The target was cobalt-precorrin 5A hydrolase from Azospirillaceae, possibly just one domain of it.

Target sequence: MVGRPLIAGIGCRRGTSLAALSSALNDALANADRTRVDLTALASWTGKGDEPGLLALAEGWGLPLHLLDSDALTAQPVSQPSAAVTTLTGLPSVAEAAARATAGPNARPLLPRHVVGGVVVALVEGT

Starting binder sequence: MPNPYDAEVDPKLRKRRRRNLREALREGRRVARELGLEGVGILIERRTKDGIIMYLYSKENNERLYRIKVKFKR

Modelled complex:
Amino acid sequence: MVGRPLIAGIGCRRGTSLAALSSALNDALANADRTRVDLTALASWTGKGDEPGLLALAEGWGLPLHLLDSDALTAQPVSQPSAAVTTLTGLPSVAEAAARATAGPNARPLLPRHVVGGVVVALVEGT
Amino acid sequence: MPNPYDAEVDPKLRKRRRRNLREALREGRRVARELGLEGVGILIERRTKDGIIMYLYSKENNERLYRIKVKFKR
Repeated sequence: MVGRPLIAGIGCRRGTSLAALSSALNDALANADRTRVDLTALASWTGKGDEPGLLALAEGWGLPLHLLDSDALTAQPVSQPSAAVTTLTGLPSVAEAAARATAGPNARPLLPRHVVGGVVVALVEGT
Repeated sequence: MPNPYDAEVDPKLRKRRRRNLREALREGRRVARELGLEGVGILIERRTKDGIIMYLYSKENNERLYRIKVKFKR
């Protein structure tokens, strides 16, 4: 069996810095007993497709950044829906949904919702 | 480590990236309509030097269906 892809889904506010994103992602990885080299991709919402911090994170970590539109995100079964995020965006947990959509069918959440400094990270394994 | 996007983001480059992303999403929705597909979303796989690679994504099956490459002017 080849190693499973590990996807980090990222939810953040507009203008979130690279430093805040890096800190949250490192903290989430440590919490899940994973490291930076375990990651296969980053994932988020198309509405964050031009965020400088998120683009810089992907570039600096050498990871593809997958972007899911609202239709792809709303179809995802999420482990820990967030009422506050849903109210603000009309979308269930962006971080977990984006990671699950990217990971594909039968994705397994390792860390469905990790929040640090206003950044939400989800870690999901694909098959 | 320094964040190059915080220090030197070119507003024209950011505006162009946003426009290209919107255009790609519009193209993906157009293709879905032409194919008569319902229940699909869009997954942007990556940006390339001159375009965007994306998939029509089945909401029902949670899988990628059709690959679309959108090219912008050189």

All structures and outcomes here came from computation, and no affinity was measured.

## Variant 1

N3S+G39D+K59Y had a strongly negative predicted effect, and the binder could not be placed reliably. Of these loop residues, only K59 had made substantial contact, lying against target D71 and A75 and forming a salt bridge with D71. Tyrosine lacks the charge for that bridge, a plausible but unseparated contributor to the loss.

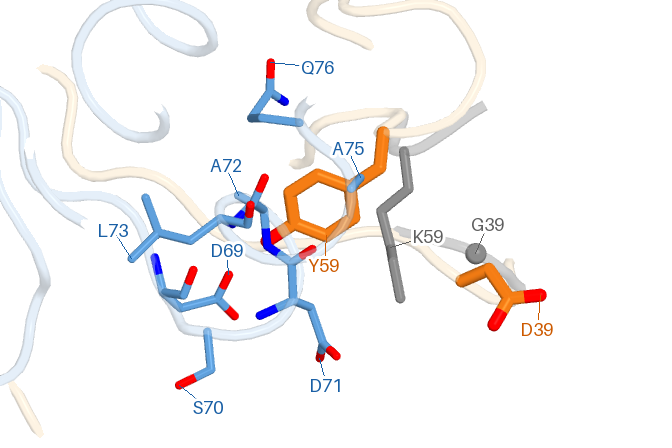
K59Y and G39D overlaid on the earlier pose near target D69, D71 and A75, with old side chains gray, new ones orange and target residues blue. These views use one predicted model apiece and draw its polar contacts as dashes; a bond that most other predictions lack is treated as absent in the text.

## Variant 2

For V9W+I44S+K59I, the predicted effect was also sharply negative, leaving no dependable pose. Binder I44, in the first strand, had paired with target L67 through backbone hydrogen bonding and nonpolar contact. Serine offers little hydrophobic surface, and isoleucine at 59 cannot form a salt bridge. Loop residue V9 had only grazed target P52.

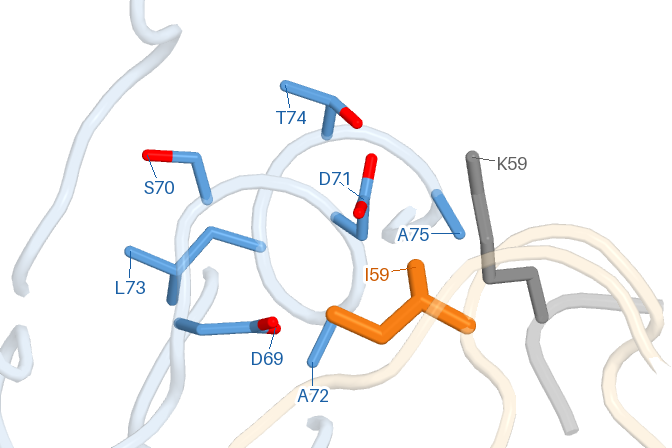
K59I overlaid on the earlier pose beside target D71 and A75.

## Variant 3

R14N+E45R+Y57I produced a large negative predicted effect and an uncertain binding mode. The binder's helical R14 had formed salt bridges with target D50 and E51, which neutral asparagine cannot do. Y57, in the second strand, had hydrogen-bonded to the backbone of target A101, and isoleucine has no hydroxyl to offer. E45 had been marginal to the interface.

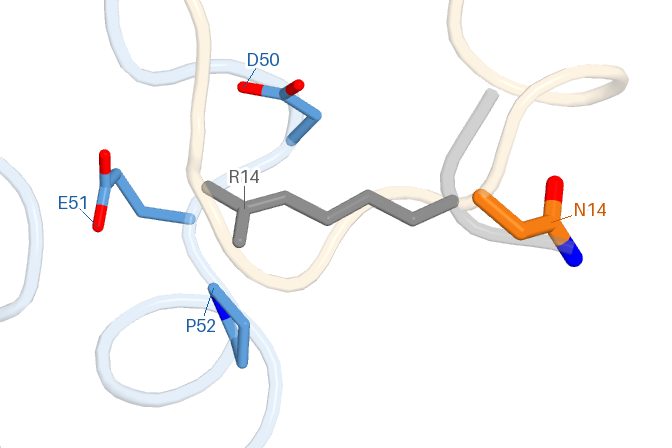
R14N overlaid on the earlier pose beside target D50, E51 and P52.

## Variant 4

The predicted effect of E23R+E27K+N61T was positive, and this became the working design. Helix positions 23 and 27 had no stable target contact before or after, and loop position 61 still just brushed target P105. Elsewhere, binder R47 settled against target G49, while binder R14 came near the target's own R14. Extra positive charge might suit this acidic site, but direct contacts did not explain the gain.

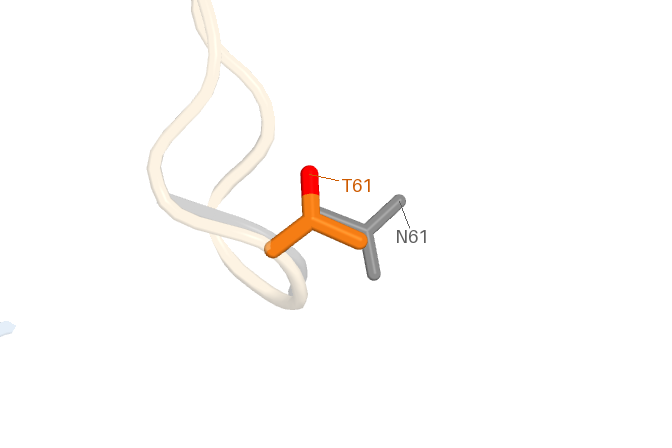
N61T, with no target residue close enough to be drawn.

## Variant 5

With N3S+G28A+E60K, the predicted effect was heavily negative. None of these positions held a lasting contact in either design, yet the pose shifted and binder R14 lost its salt bridge to target E51. An indirect change in the binder's shape was one possible cause.

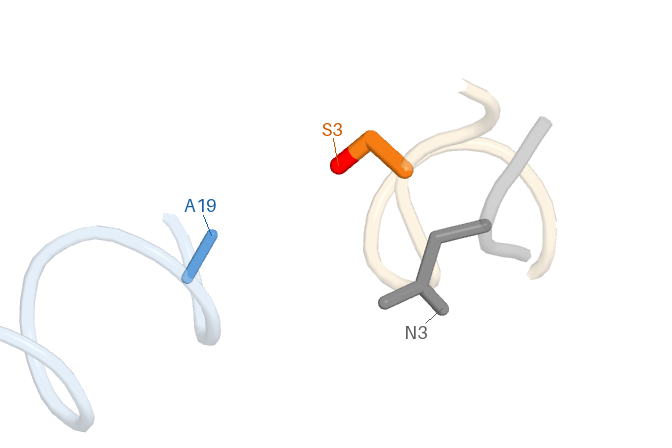
N3S near target A19, with the old binder overlaid on the new pose.

## Variant 6

I44W+Y57S had a markedly negative predicted effect, with no trustworthy placement. Tryptophan may have been too bulky where I44 met target L67. Serine was probably too short to replace Y57, which in the working design hydrogen-bonded to target Q76 and the A101 backbone.

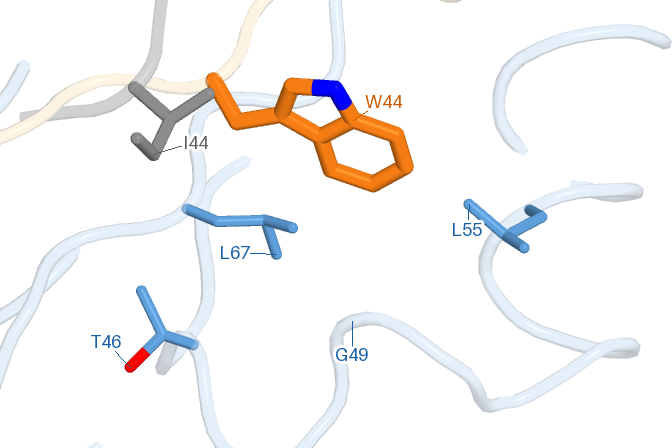
I44W among target T46, G49, L55 and L67.

## Variant 7

N3S+G39D+E60K was neutral in its predicted effect, and the working design stayed. Binder S3 skimmed target E59, D39 and K60 made no persistent contact, and binder E45 came to rest on target H66. Tolerance of these replacements cast suspicion on G28A in variant 5 and K59Y in variant 1.

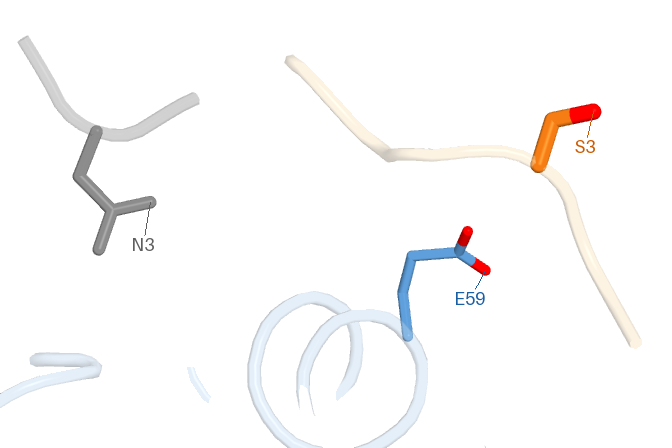
N3S near target E59, with the old binder overlaid on the new pose.

## Variant 8

The predicted effect of N3S+K59Y was negative. The tyrosine lay against target D71, A72 and A75, but the D71 salt bridge was gone, as were those from binder R14 to target D50 and E51. Added contacts from binder E45, Y57 and N62 did not compensate. With S3 still off the interface, charge pairing appeared to matter more here than broader contact.

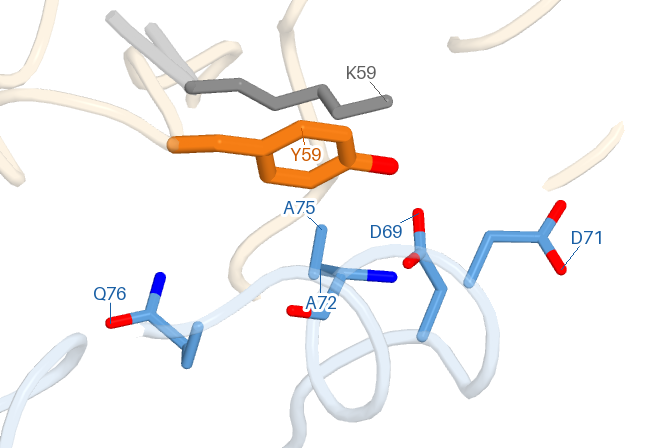
K59Y beside target D71, A72 and A75.

## Variant 9

R14L+N62K+E63F gave a strongly negative predicted effect, and no pose was convincing. Leucine removed the binder's charge facing target D50 and E51. The other replacements altered the loop resting on target P105, where N62 had also hydrogen-bonded to target Q76. Either region could have been responsible.

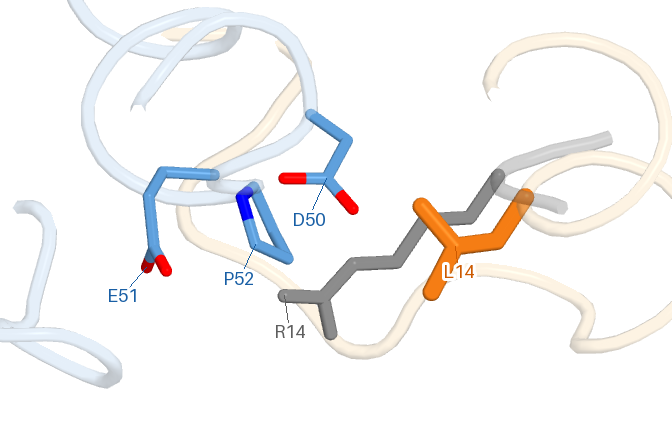
R14L overlaid on the earlier pose beside target D50, E51 and P52.

## Variant 10

For A7G+I42L+E45Y, the predicted effect was large and negative. In the binder's first strand, L42 preserved the backbone pairing with target D69, and Y45 gained closer contact and a backbone hydrogen bond with target H66. Position 7 stayed off the interface. Binder R47 lost its close fit against target G49, but the contacts hardly explained so large a drop.

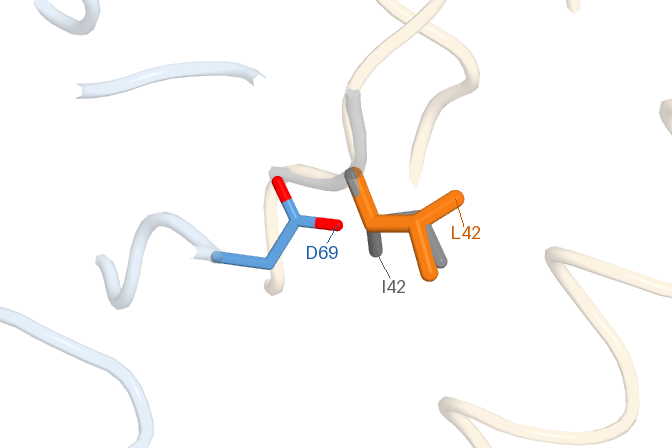
I42L beside target D69.

## Variant 11

M1P+N3S+R47F had a positive predicted effect and was adopted as the working design. Positions 1 and 3 formed no lasting contacts. In the first strand, R47 had hydrogen-bonded to the backbone of target G49 and leaned on G49 and L67, whereas phenylalanine only grazed L67. Binder R17 now bonded to the G49 backbone instead. That handover may have helped, although no variant tested R47F alone.

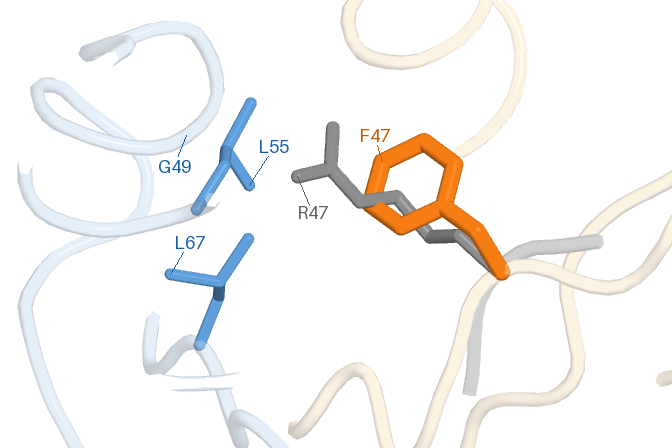
R47F near target G49, L55 and L67.

## Variant 12

G28A+V31I+E60K was strongly negative in predicted effect. None of these residues engaged the target, but binder L21 lost contact with target G49. G28A had now appeared in two large losses, suggesting that even an added methyl group might disturb how the helix fits within the binder.

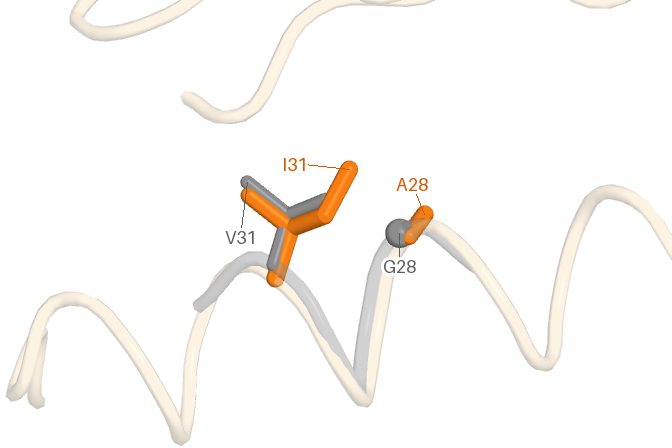
G28A and V31I, with the old binder overlaid on the new pose and no target residue close enough to be drawn.

## Variant 13

G51D+E60K yielded a positive predicted effect and was carried forward. Neither position 51, in the second strand, nor loop position 60 made stable target contact before or after, so the interface offered no clear explanation. Binder L21 again lost target G49, making that loss an unlikely cause of the drop in variant 12.

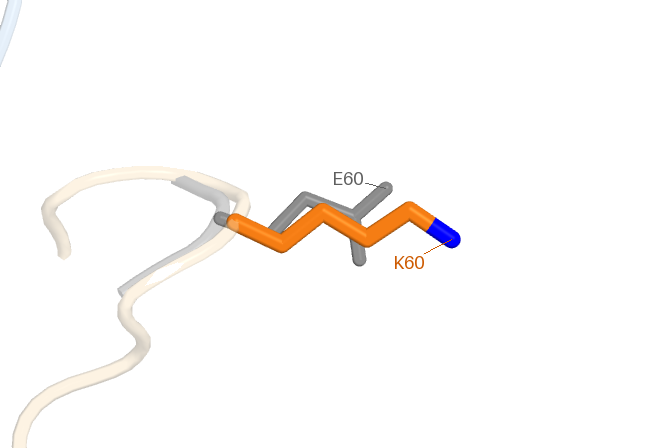
E60K, with no target residue close enough to be drawn.

## Variant 14

The predicted effect of R17Y+I44V was severely negative, and the pose became unreliable. Binder R17 had reached from the helix to the backbone of target G49 while lying along L55, a role that a stiffer tyrosine might not fill. Valine also trimmed the side chain meeting target L67.

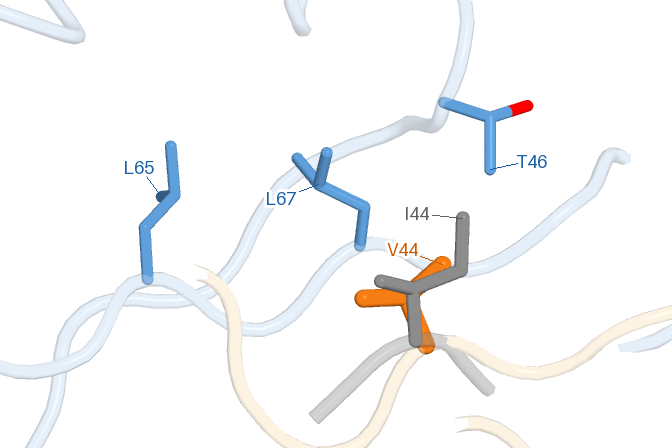
I44V near target T46, L65 and L67.

## Variant 15

I44F+E45H+E63M had a large negative predicted effect. Binder F44 kept the pairing with target L67 and also reached T46, while H45 stayed against target H66. Binder L21, L43 and F47 gained contacts too. However, M63 let go of target P105, and binder R64 lost its hydrogen bond to the T102 backbone. Loosening this loop may have outweighed the added contact.

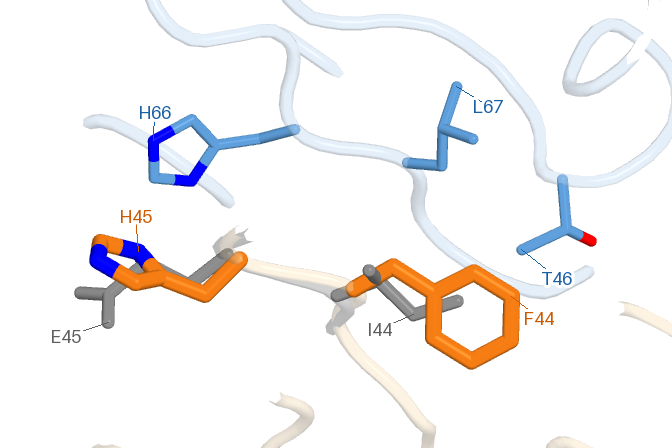
I44F and E45H beside target T46, H66 and L67.

## Variant 16

With G41I+I44L+E45H, the predicted effect was far into the negative, and no credible pose emerged. Binder G41 had sat just at the edge of target D69, D71 and A72, where isoleucine might crowd the strand pairing. Leucine reshaped the side chain facing target L67, and histidine replaced the glutamate against H66. The individual effects remained unresolved.

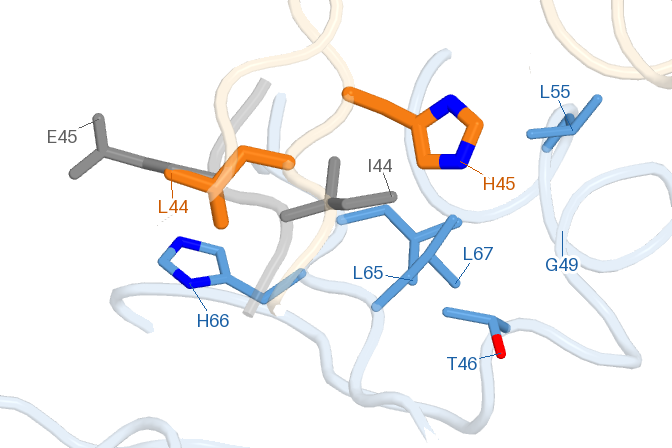
I44L and E45H overlaid on the earlier pose near target L65, H66 and L67.

## Variant 17

L43S+K59L had a negative predicted effect. Binder L43 had rested on target L68, which the small, polar serine only brushed. L59 remained against target D71 and A75 but could not form the salt bridge. Binder I44, Y57 and R64 also lost contacts with target L67, A101 and T102, respectively, consistent with a looser interface.

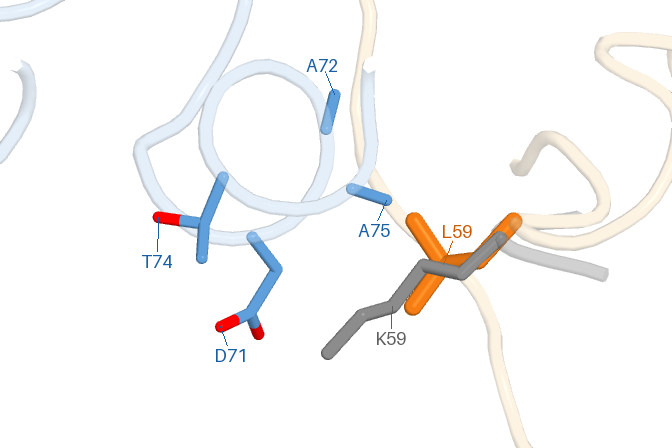
K59L beside target D71, A72, T74 and A75.

## The resulting design

Variant 13 was the best overall, carrying M1P+N3S+E23R+E27K+R47F+G51D+E60K+N61T. Its predicted interface was confident and far better than that of the starting binder.

Final binder sequence: PPSPYDAEVDPKLRKRRRRNLRRALRKGRRVARELGLEGVGILIERFTKDDIIMYLYSKKTNERLYRIKVKFKR

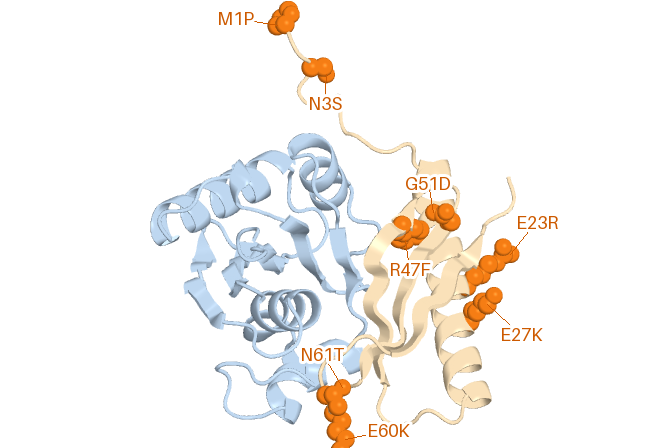
The final complex, with the target pale blue, the binder pale orange and side chains that differ from the start as orange spheres.

## What the target wanted

The predictions favored a binder strand paired with target L67 and D69, with hydrophobic I42, L43 and I44 along it and E45 against H66. Positive side chains suited the acidic patches: binder R14 and R18 at target D50, R14 also at E51, and K59 at D71. Long polar side chains completed the interface, with binder R17 reaching the G49 backbone, Y57 meeting Q76 and A101, and the N62–R64 loop holding Q76, P105 and T102.

The predictions argued against removing the charge at binder position 14 or 59, replacing I44 or Y57, or putting alanine at 28, although each was tested only alongside other replacements. Added contact did not ensure a better result. The favored designs kept the core interactions and differed mostly at positions with little direct target contact.